# A nanobody against UPF0738 protein BkAM31D_17295

The starting design is a 115-residue nanobody that sits mainly across the β-strands of its target, UPF0738 protein BkAM31D_17295 from Bacillaceae.

Target: MKKLMVNKMTEEQDFLKAHLNEEINLELANSLKAGSRMLVDSDGLAFIYILENDTAFYYVTFEQSTWPYLKKLLVTNKSLILDLGNEKSIELTSMFEELTFLTENIDGNSNYGEVMEKAVKEVFN

Starting design: QLQLVESGGGLVQAGGSMRLSCAASRNIDLAEIGWHRQAPGKQRELVAKIVAGIVKYADSVKGRFTISRDNTKNTVYLQMNSLKVEDTAVYYCAAEYLRDGKEYWGQGTQVTVSS

Folding the sequences together gives this model.
């Protein structure tokens, strides 16, 4: 499975930055582009952003510990830059729009499960 | 346990069209879902796959096949246009869940394209 776990996030003057727990192979990093779509893993309490190349999908995973920075993204509408290591980075385009839709869709929606709904409400209101 | 059931296969003349359906027994929102095919004597190959509305196609089918998804019915479709004899194969629906990587396969449906 091609999961990419976000280890930490930081706020820069003009953008937010996400760091992976492992470096990405340079050839792979060069092949990736933003898929501009997000998913929710309600059981895992995570938001997932899709990266892609010609052959595959990669799943950038934002677990609960990162959600305060995702809230900051929604408040500030800053760009989110993913650091792939080896001096490579990629802008996660459409993050604001996708995350806005998902957090609003989860609020008051029992289809995501009570745990996920409460967790999102606590951070995103 | 996730079950996948393909339907829509059959016999079609070259140049014709056919739509395959893959019905999932439960929610597939967190699954990468696709179609694979296996012609006699050949290795199974990816035809198309979809996750979160993002699609990918094998080069041999680009512009002729379209994968789509109806989340309200837990169903994925493969619209096949401008069919060629080379498209003759058993077509399999497959799903891979993002969280645990578990794979599920349907039993397959035969597509036969006659000249």
């Amino acid at each position: 499975m091609k999961k990419l776990m976000v280890n930490k996030m930081t706020e820069e003057q003009d953008f937010l930055k996400a760091h992976l727990n492992e470096e990405i192979n340079l050839e792979l990093a060069n092949s990736l582009k933003a898929g501009s779509r997000m998913l929710v893993d309600s059981d895992g309490l995570a938001f997932i952003y899709i990266l892609e190349n010609d052959t595959a999908f990669y799943y950038v995973t934002f677990e609960q510990s990162t959600w305060p920075y995702l809230k900051k993204l929604l408040v500030t509408n800053k760009s989110l830059i993913l650091d792939l290591g080896n001096e490579k980075s990629i802008e996660l385009t459409s993050m604001f729009e996708e995350l806005t839709f998902l957090t609003e869709n989860i609020d008051g929606n029992s289809n995501y499960g009570e745990v996920m709904e409460k967790a999102v409400k606590e951070v995103f209101n | 346990q996730l079950q996948l059931v393909e339907s829509g296969g059959g016999l079609v003349q070259a140049g014709g069209s056919m739509r395959l359906s893959c019905a999932a027994s439960r929610n597939i929102d967190l699954a990468e879902i696709g179609w694979h095919r296996q012609a006699p004597g050949k290795q199974r190959e990816l035809v198309a796959k979809i996750v979160a509305g993002i699609v990918k196609y094998a080069d041999s089918v680009k512009g002729r096949f379209t994968i789509s998804r109806d989340n309200t019915k837990n169903t994925v479709y493969l619209q096949m246009n401008s069919l060629k004899v080379e498209d003759t194969a058993v077509y399999y629906c497959a799903a891979e869940y993002l969280r645990d990587g578990k794979e599920y396969w349907g039993q397959g449906t035969q597509v036969t394209v006659s000249s």

Numbering is sequential along each chain rather than by an antibody scheme. CDR2 covers target Leu39, Ile50, Phe57 and Tyr59, CDR1 lies alongside, and CDR3 reaches target Asp41 and Asp43. All structures and binding effects here are computed predictions, not laboratory measurements. Each round alters the working design, meaning the best one so far.

## CDR2 and the strand surface

Round 1 makes I54Y in CDR2, where the isoleucine rests against target Gly35, Arg37, Ile50 and Phe57. It leaves the predicted hold far looser than the starting design's. The variant cannot be placed reliably, perhaps because the ring is too bulky.

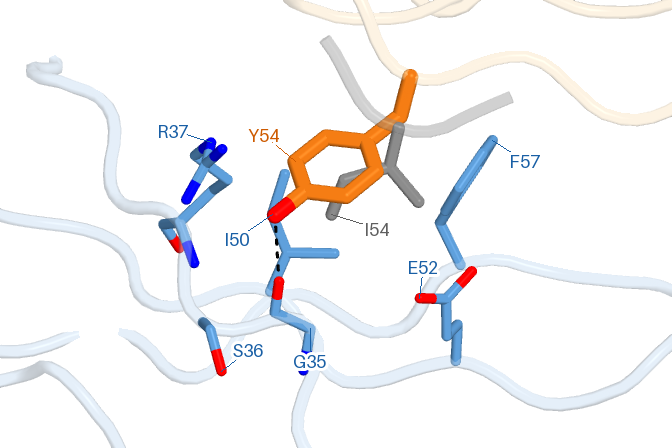
I54Y near target Gly35, Arg37, Ile50 and Phe57, with the old side chain gray, the new one orange and target residues blue. Here and below, any dashes link polar atoms that lie close in one sampled model; the discussion ignores those that don't recur across predictions.

Round 2 tries K56V+R99H. Binder Lys56 forms a salt bridge with target Glu52 and contacts target residues 53–57, while binder Arg99 pairs with target Asp41 and Asp43. The outcome is a predicted loss of binding. Valine keeps only target Thr55 and Phe57, and histidine trades salt bridges for hydrogen bonds. Either substitution could be responsible.

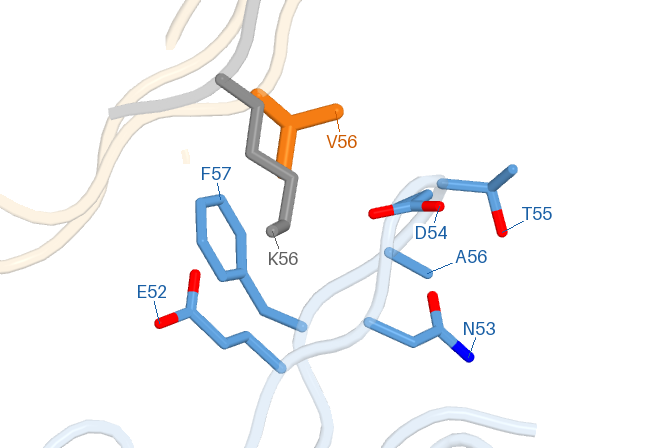
K56V beside target Glu52 through Phe57.

Round 3 combines D29I+I54L, changing an aspartate that grazes target Leu39 and the isoleucine over target Ile50 and Phe57. Following these substitutions, the target is expected to be bound better, and both enter the working design. Each position keeps its partners, while binder Arg99 swaps its salt bridge to target Asp43 for a backbone hydrogen bond to target Lys3. The contacts do not clearly explain the gain.

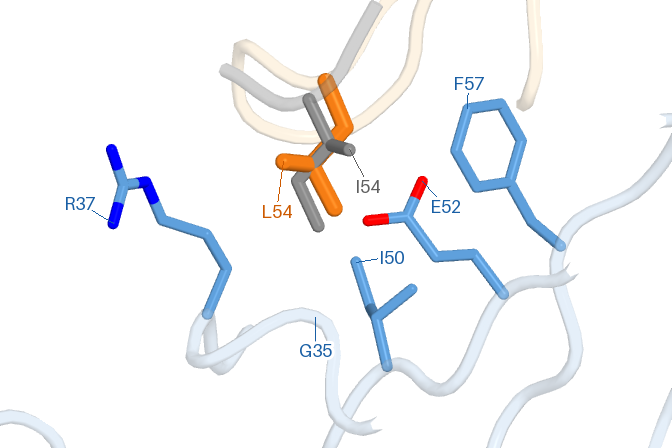
I54L among target Gly35, Arg37, Ile50 and Phe57.

Round 4 applies L30M+A52W. Both original residues touch target Leu39, and the leucine also meets target Val40 and Asp41. Taken as a pair, they appear to strongly disfavor modelled binding. No dependable binding arrangement emerges. Tryptophan may not fit in alanine's space, though its effect is not isolated.

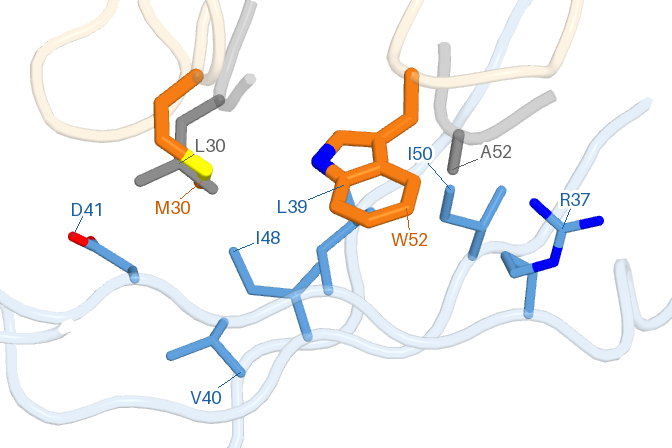
L30M+A52W near target Arg37, Leu39, Val40 and Asp41.

## Around target Tyr59, Arg37 and Phe57

Round 5 makes L98V in CDR3, where the leucine leans on target Tyr59. When it is applied, predicted binding strengthens greatly, and the valine is carried forward. It touches the same tyrosine, so the gain may reflect a better fit of the shorter, less flexible side chain.

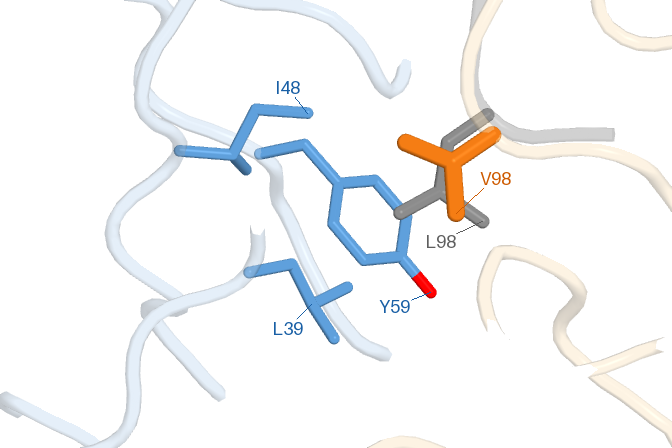
L98V with target Leu39, Ile48 and Tyr59.

Round 6 introduces G53D at a CDR2 glycine with no lasting target contact. The variant's modelled engagement remains about steady, and glycine stays. The aspartate forms a salt bridge with target Arg37, but binder Ala52 loses target Leu39, and the two effects may cancel.

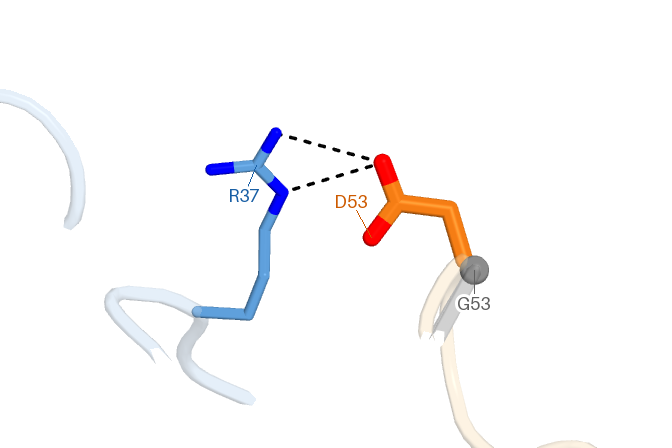
G53D beside target Arg37.

Round 7 tests E32D+L54F. Binder Glu32, in CDR1, lies against target Phe57 and hydrogen-bonds to target Tyr59, while binder Leu54 covers target Gly35, Arg37, Ile50 and Phe57. The pair leaves the predicted hold far looser. With no trustworthy pose, both the acid's shorter reach and the ring's bulk remain possible causes.

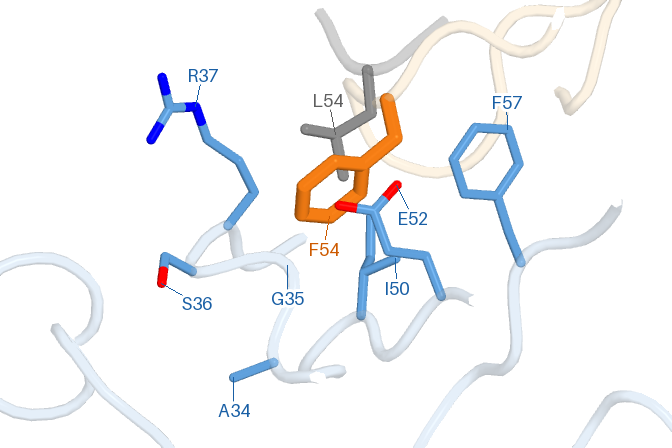
L54F, laid onto the earlier design's pose, near target Gly35, Arg37, Ile50 and Phe57.

Round 8 uses E32L+I33V, changing that same glutamate and a neighbor without stable target contact. The computed outcome is a loss of binding. Leucine keeps target Phe57 but cannot hydrogen-bond to target Tyr59, a plausible cost. The valine stays out of the interface.

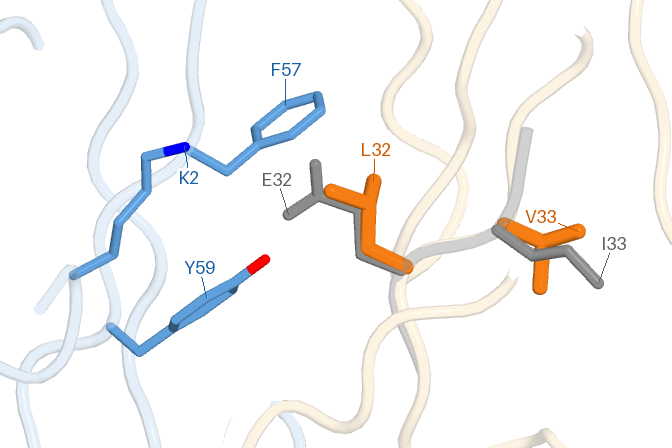
E32L+I33V with target Lys2, Phe57 and Tyr59.

## The acidic patch and the nonpolar center

Round 9 makes E32V+R99K. Binder Glu32 contacts target Phe57 and Tyr59, and binder Arg99 has a salt bridge to target Asp41 and a backbone hydrogen bond to target Lys3. Following the change, the target is predicted to be bound worse. Valine retains only target Phe57, lysine only the backbone bond, and binder Val51 loses target Tyr59. The missing polar contacts may account for the decline.

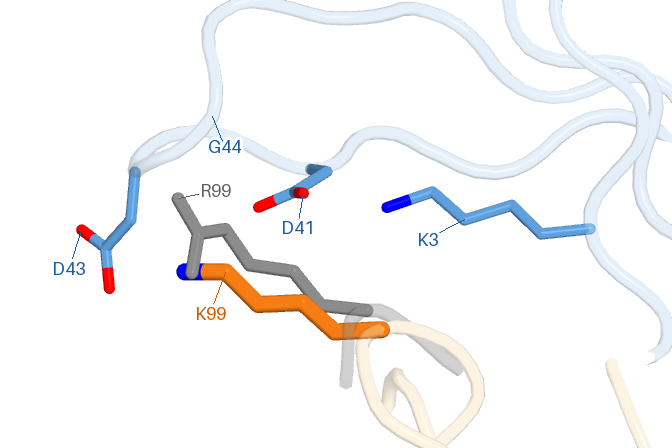
R99K near target Lys3, Asp41 and Asp43.

Round 10 tries V51M in CDR2, where the valine sits against target Phe57 and Tyr59. Taken on its own, it appears to disfavor predicted binding. Methionine adds target Leu39, and binder Arg99 regains its salt bridge to target Asp43. Despite these extra contacts, the longer side chain may crowd a snug site.

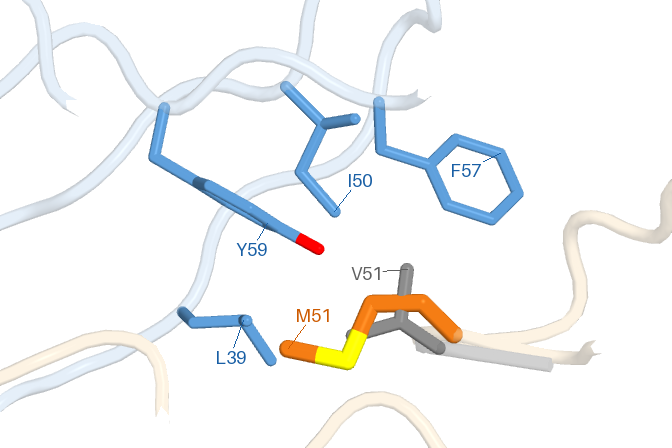
V51M among target Leu39, Ile50, Phe57 and Tyr59.

Round 11 applies V55T+R99K to a valine that brushes target Phe57 and the arginine paired with target Asp41. With both in place, binding is expected to persist about unchanged, and neither is kept. Threonine remains peripheral, and lysine only skims target Lys3, Asp41 and Asp43. A nearby positive charge may be enough without a fixed salt bridge.

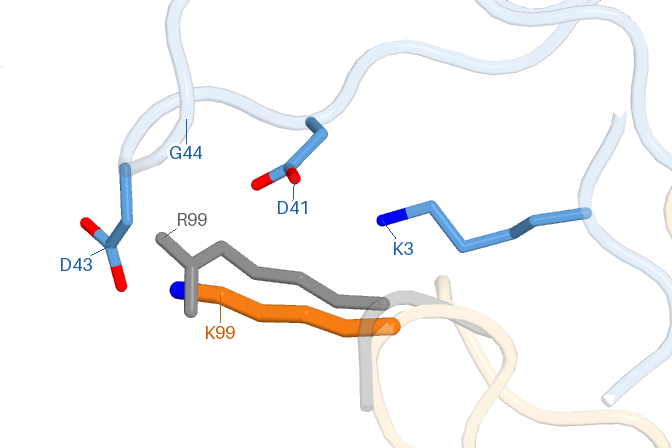
R99K with target Lys3, Asp41, Asp43 and Gly44.

Round 12 makes V51F, again replacing the valine on target Phe57 and Tyr59. This variant's modelled engagement fades sharply. The ring also reaches target Leu39 and Ile50, but binder Arg99 loses its backbone bond to target Lys3. Added bulk here may shift how the nanobody sits.

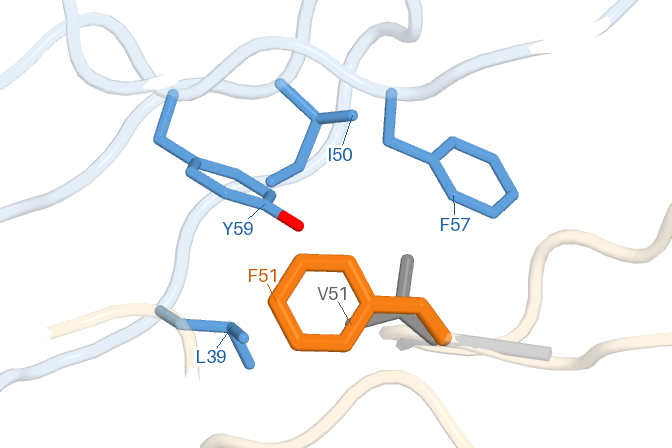
V51F among target Leu39, Ile50, Phe57 and Tyr59.

Round 13 tests V51E+R99N, altering the same valine and the arginine at target Lys3 and Asp41. It leaves the predicted hold far looser, and no credible complex forms. Burying an acid among nonpolar residues and removing a positive charge near the target's aspartates could both be costly.

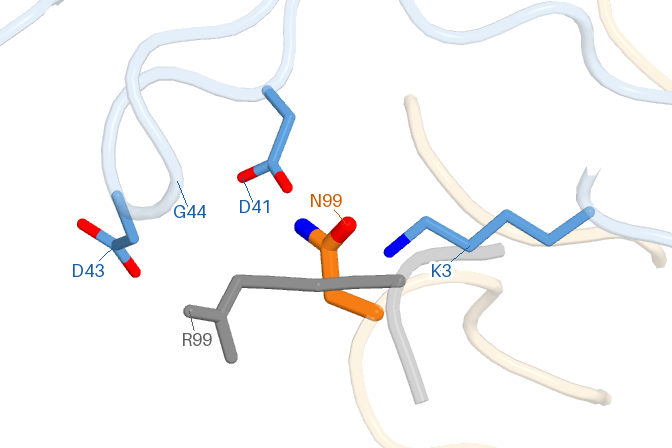
R99N, laid onto the earlier design's pose, near target Lys3, Asp41 and Asp43.

Round 14 uses E32T+R99L, replacing the polar partners of target Tyr59 and Asp41. The outcome is a large predicted loss of binding. Threonine preserves the hydrogen bond to target Tyr59, although binder Val51 loses that ring, and leucine touches target Asp41 without a salt bridge. The lost positive charge is a reasonable suspect, but threonine may contribute.

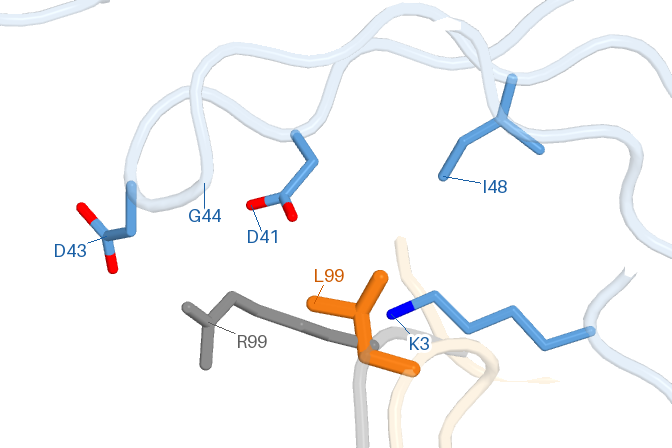
R99L near target Lys3, Asp41, Asp43 and Ile48.

Round 15 changes the same two residues with E32L+R99K. Following this pair, the target is expected to be bound worse than by the working design. Leucine keeps target Phe57 and lysine touches target Lys3 and Asp41, but the tyrosine hydrogen bond and the salt bridge are gone. Since lysine is tolerated in round 11, E32L seems the likelier cause.

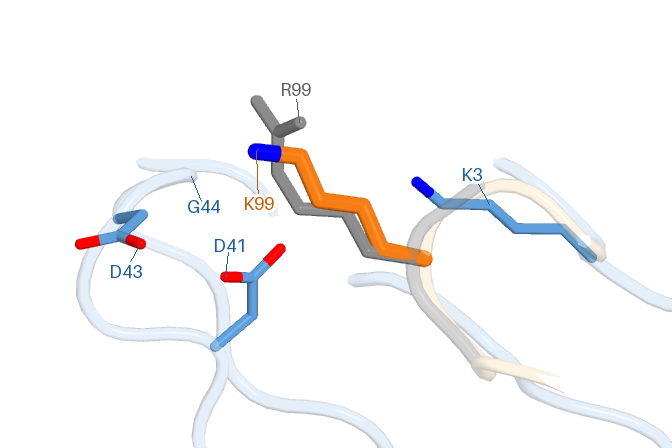
R99K beside target Lys3, Asp41 and Asp43.

## The CDR1 rim and neighboring loops

Round 16 introduces A31Y in CDR1, where the alanine has no persistent target contact. By itself, it appears to favor predicted binding, and it joins the working design. The tyrosine has no steady partner either, so contacts do not explain the gain. An effect on loop shape is possible.

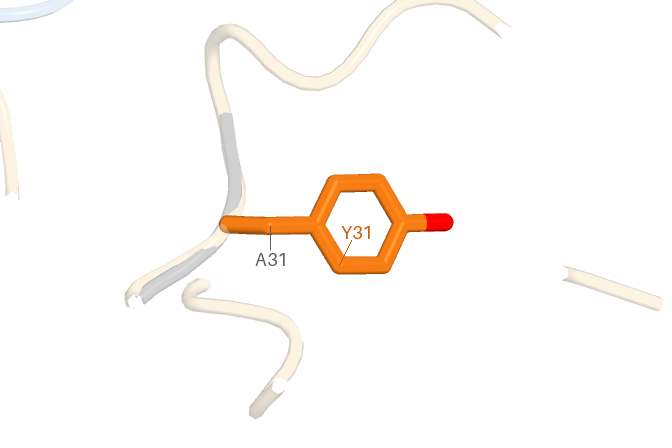
A31Y, with no target residue close enough to draw.

Round 17 makes V98Q at the valine resting on target Tyr59. When it is applied, computed binding weakens greatly. Glutamine still touches the tyrosine, but a long polar side chain probably suits this surface less than a compact nonpolar one.

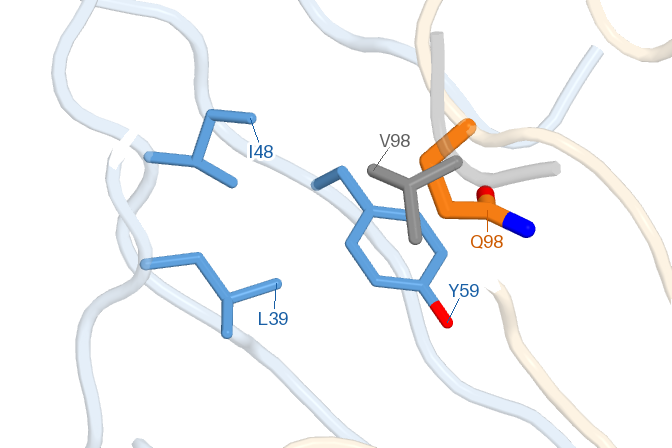
V98Q with target Leu39, Ile48 and Tyr59.

Round 18 tries K56M at the lysine that pairs with target Glu52 and runs along target residues 53–57. The variant's predicted engagement remains about steady, and lysine stays. Methionine loses the polar bonds but keeps target Thr55, Ala56 and Phe57, suggesting that side-chain length matters more here than charge.

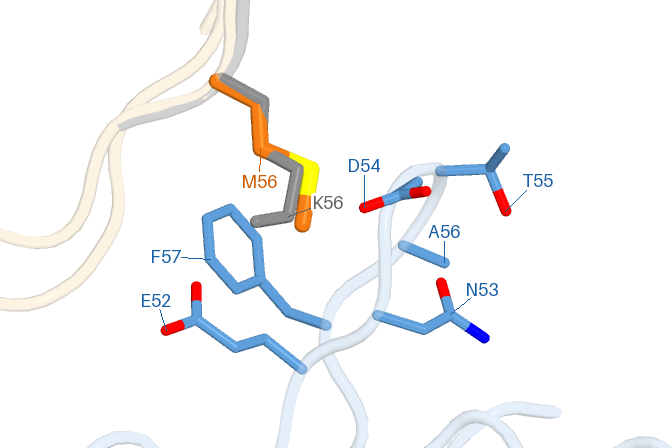
K56M beside target Glu52 through Phe57.

Round 19 applies L54Y to the leucine covering target Gly35, Arg37, Ile50 and Phe57. It leaves the modelled hold far looser. Tyrosine hydrogen-bonds to the backbone of target Gly35, but both this position and binder Val51 lose target Ile50. The new bond apparently cannot repay the disrupted packing.

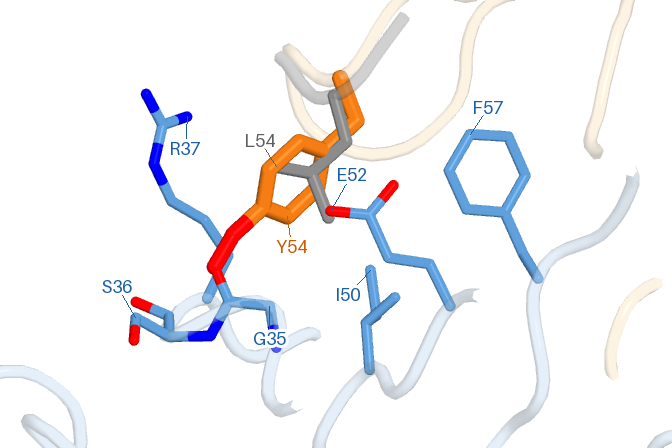
L54Y near target Gly35, Arg37, Ile50 and Phe57.

## The whole interface

The best design carries D29I+A31Y+I54L+L98V. It has a confidently modelled interface and is predicted to bind far better than the starting design.

Final design: QLQLVESGGGLVQAGGSMRLSCAASRNIILYEIGWHRQAPGKQRELVAKIVAGLVKYADSVKGRFTISRDNTKNTVYLQMNSLKVEDTAVYYCAAEYVRDGKEYWGQGTQVTVSS

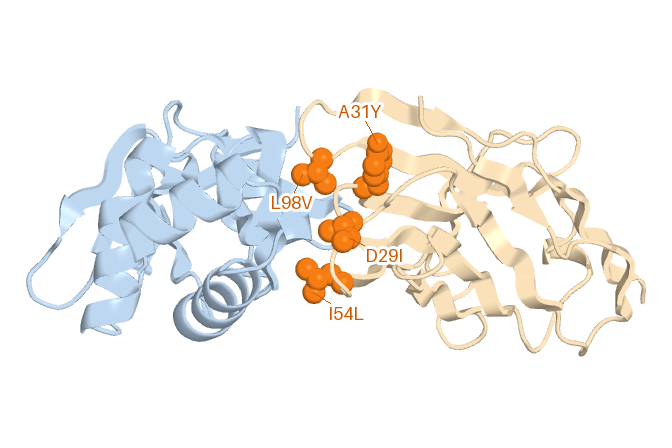
The final complex, with the target pale blue, the binder pale orange and side chains that differ from the start as orange spheres.

The predictions favor modest aliphatic side chains over target Leu39, Ile50, Phe57 and Tyr59: valine at binder positions 51 and 98, and leucine or isoleucine at 54. Binder Leu30 and Ala52 complete this surface, though they are only tested together. Tyrosine is favored at binder position 31 without a direct contact.

Around this center, the predictions favor binder Glu32 against target Phe57 and Tyr59, and a positive residue at binder position 99 near target Asp41 and Asp43. Both preferences are inferred from paired substitutions. A long side chain, lysine or methionine, suits binder position 56.

In the binder, the predictions argue against aromatic rings at 54, larger residues at 51 and glutamine at 98. On this target, a close fit appears to count for more than added contacts.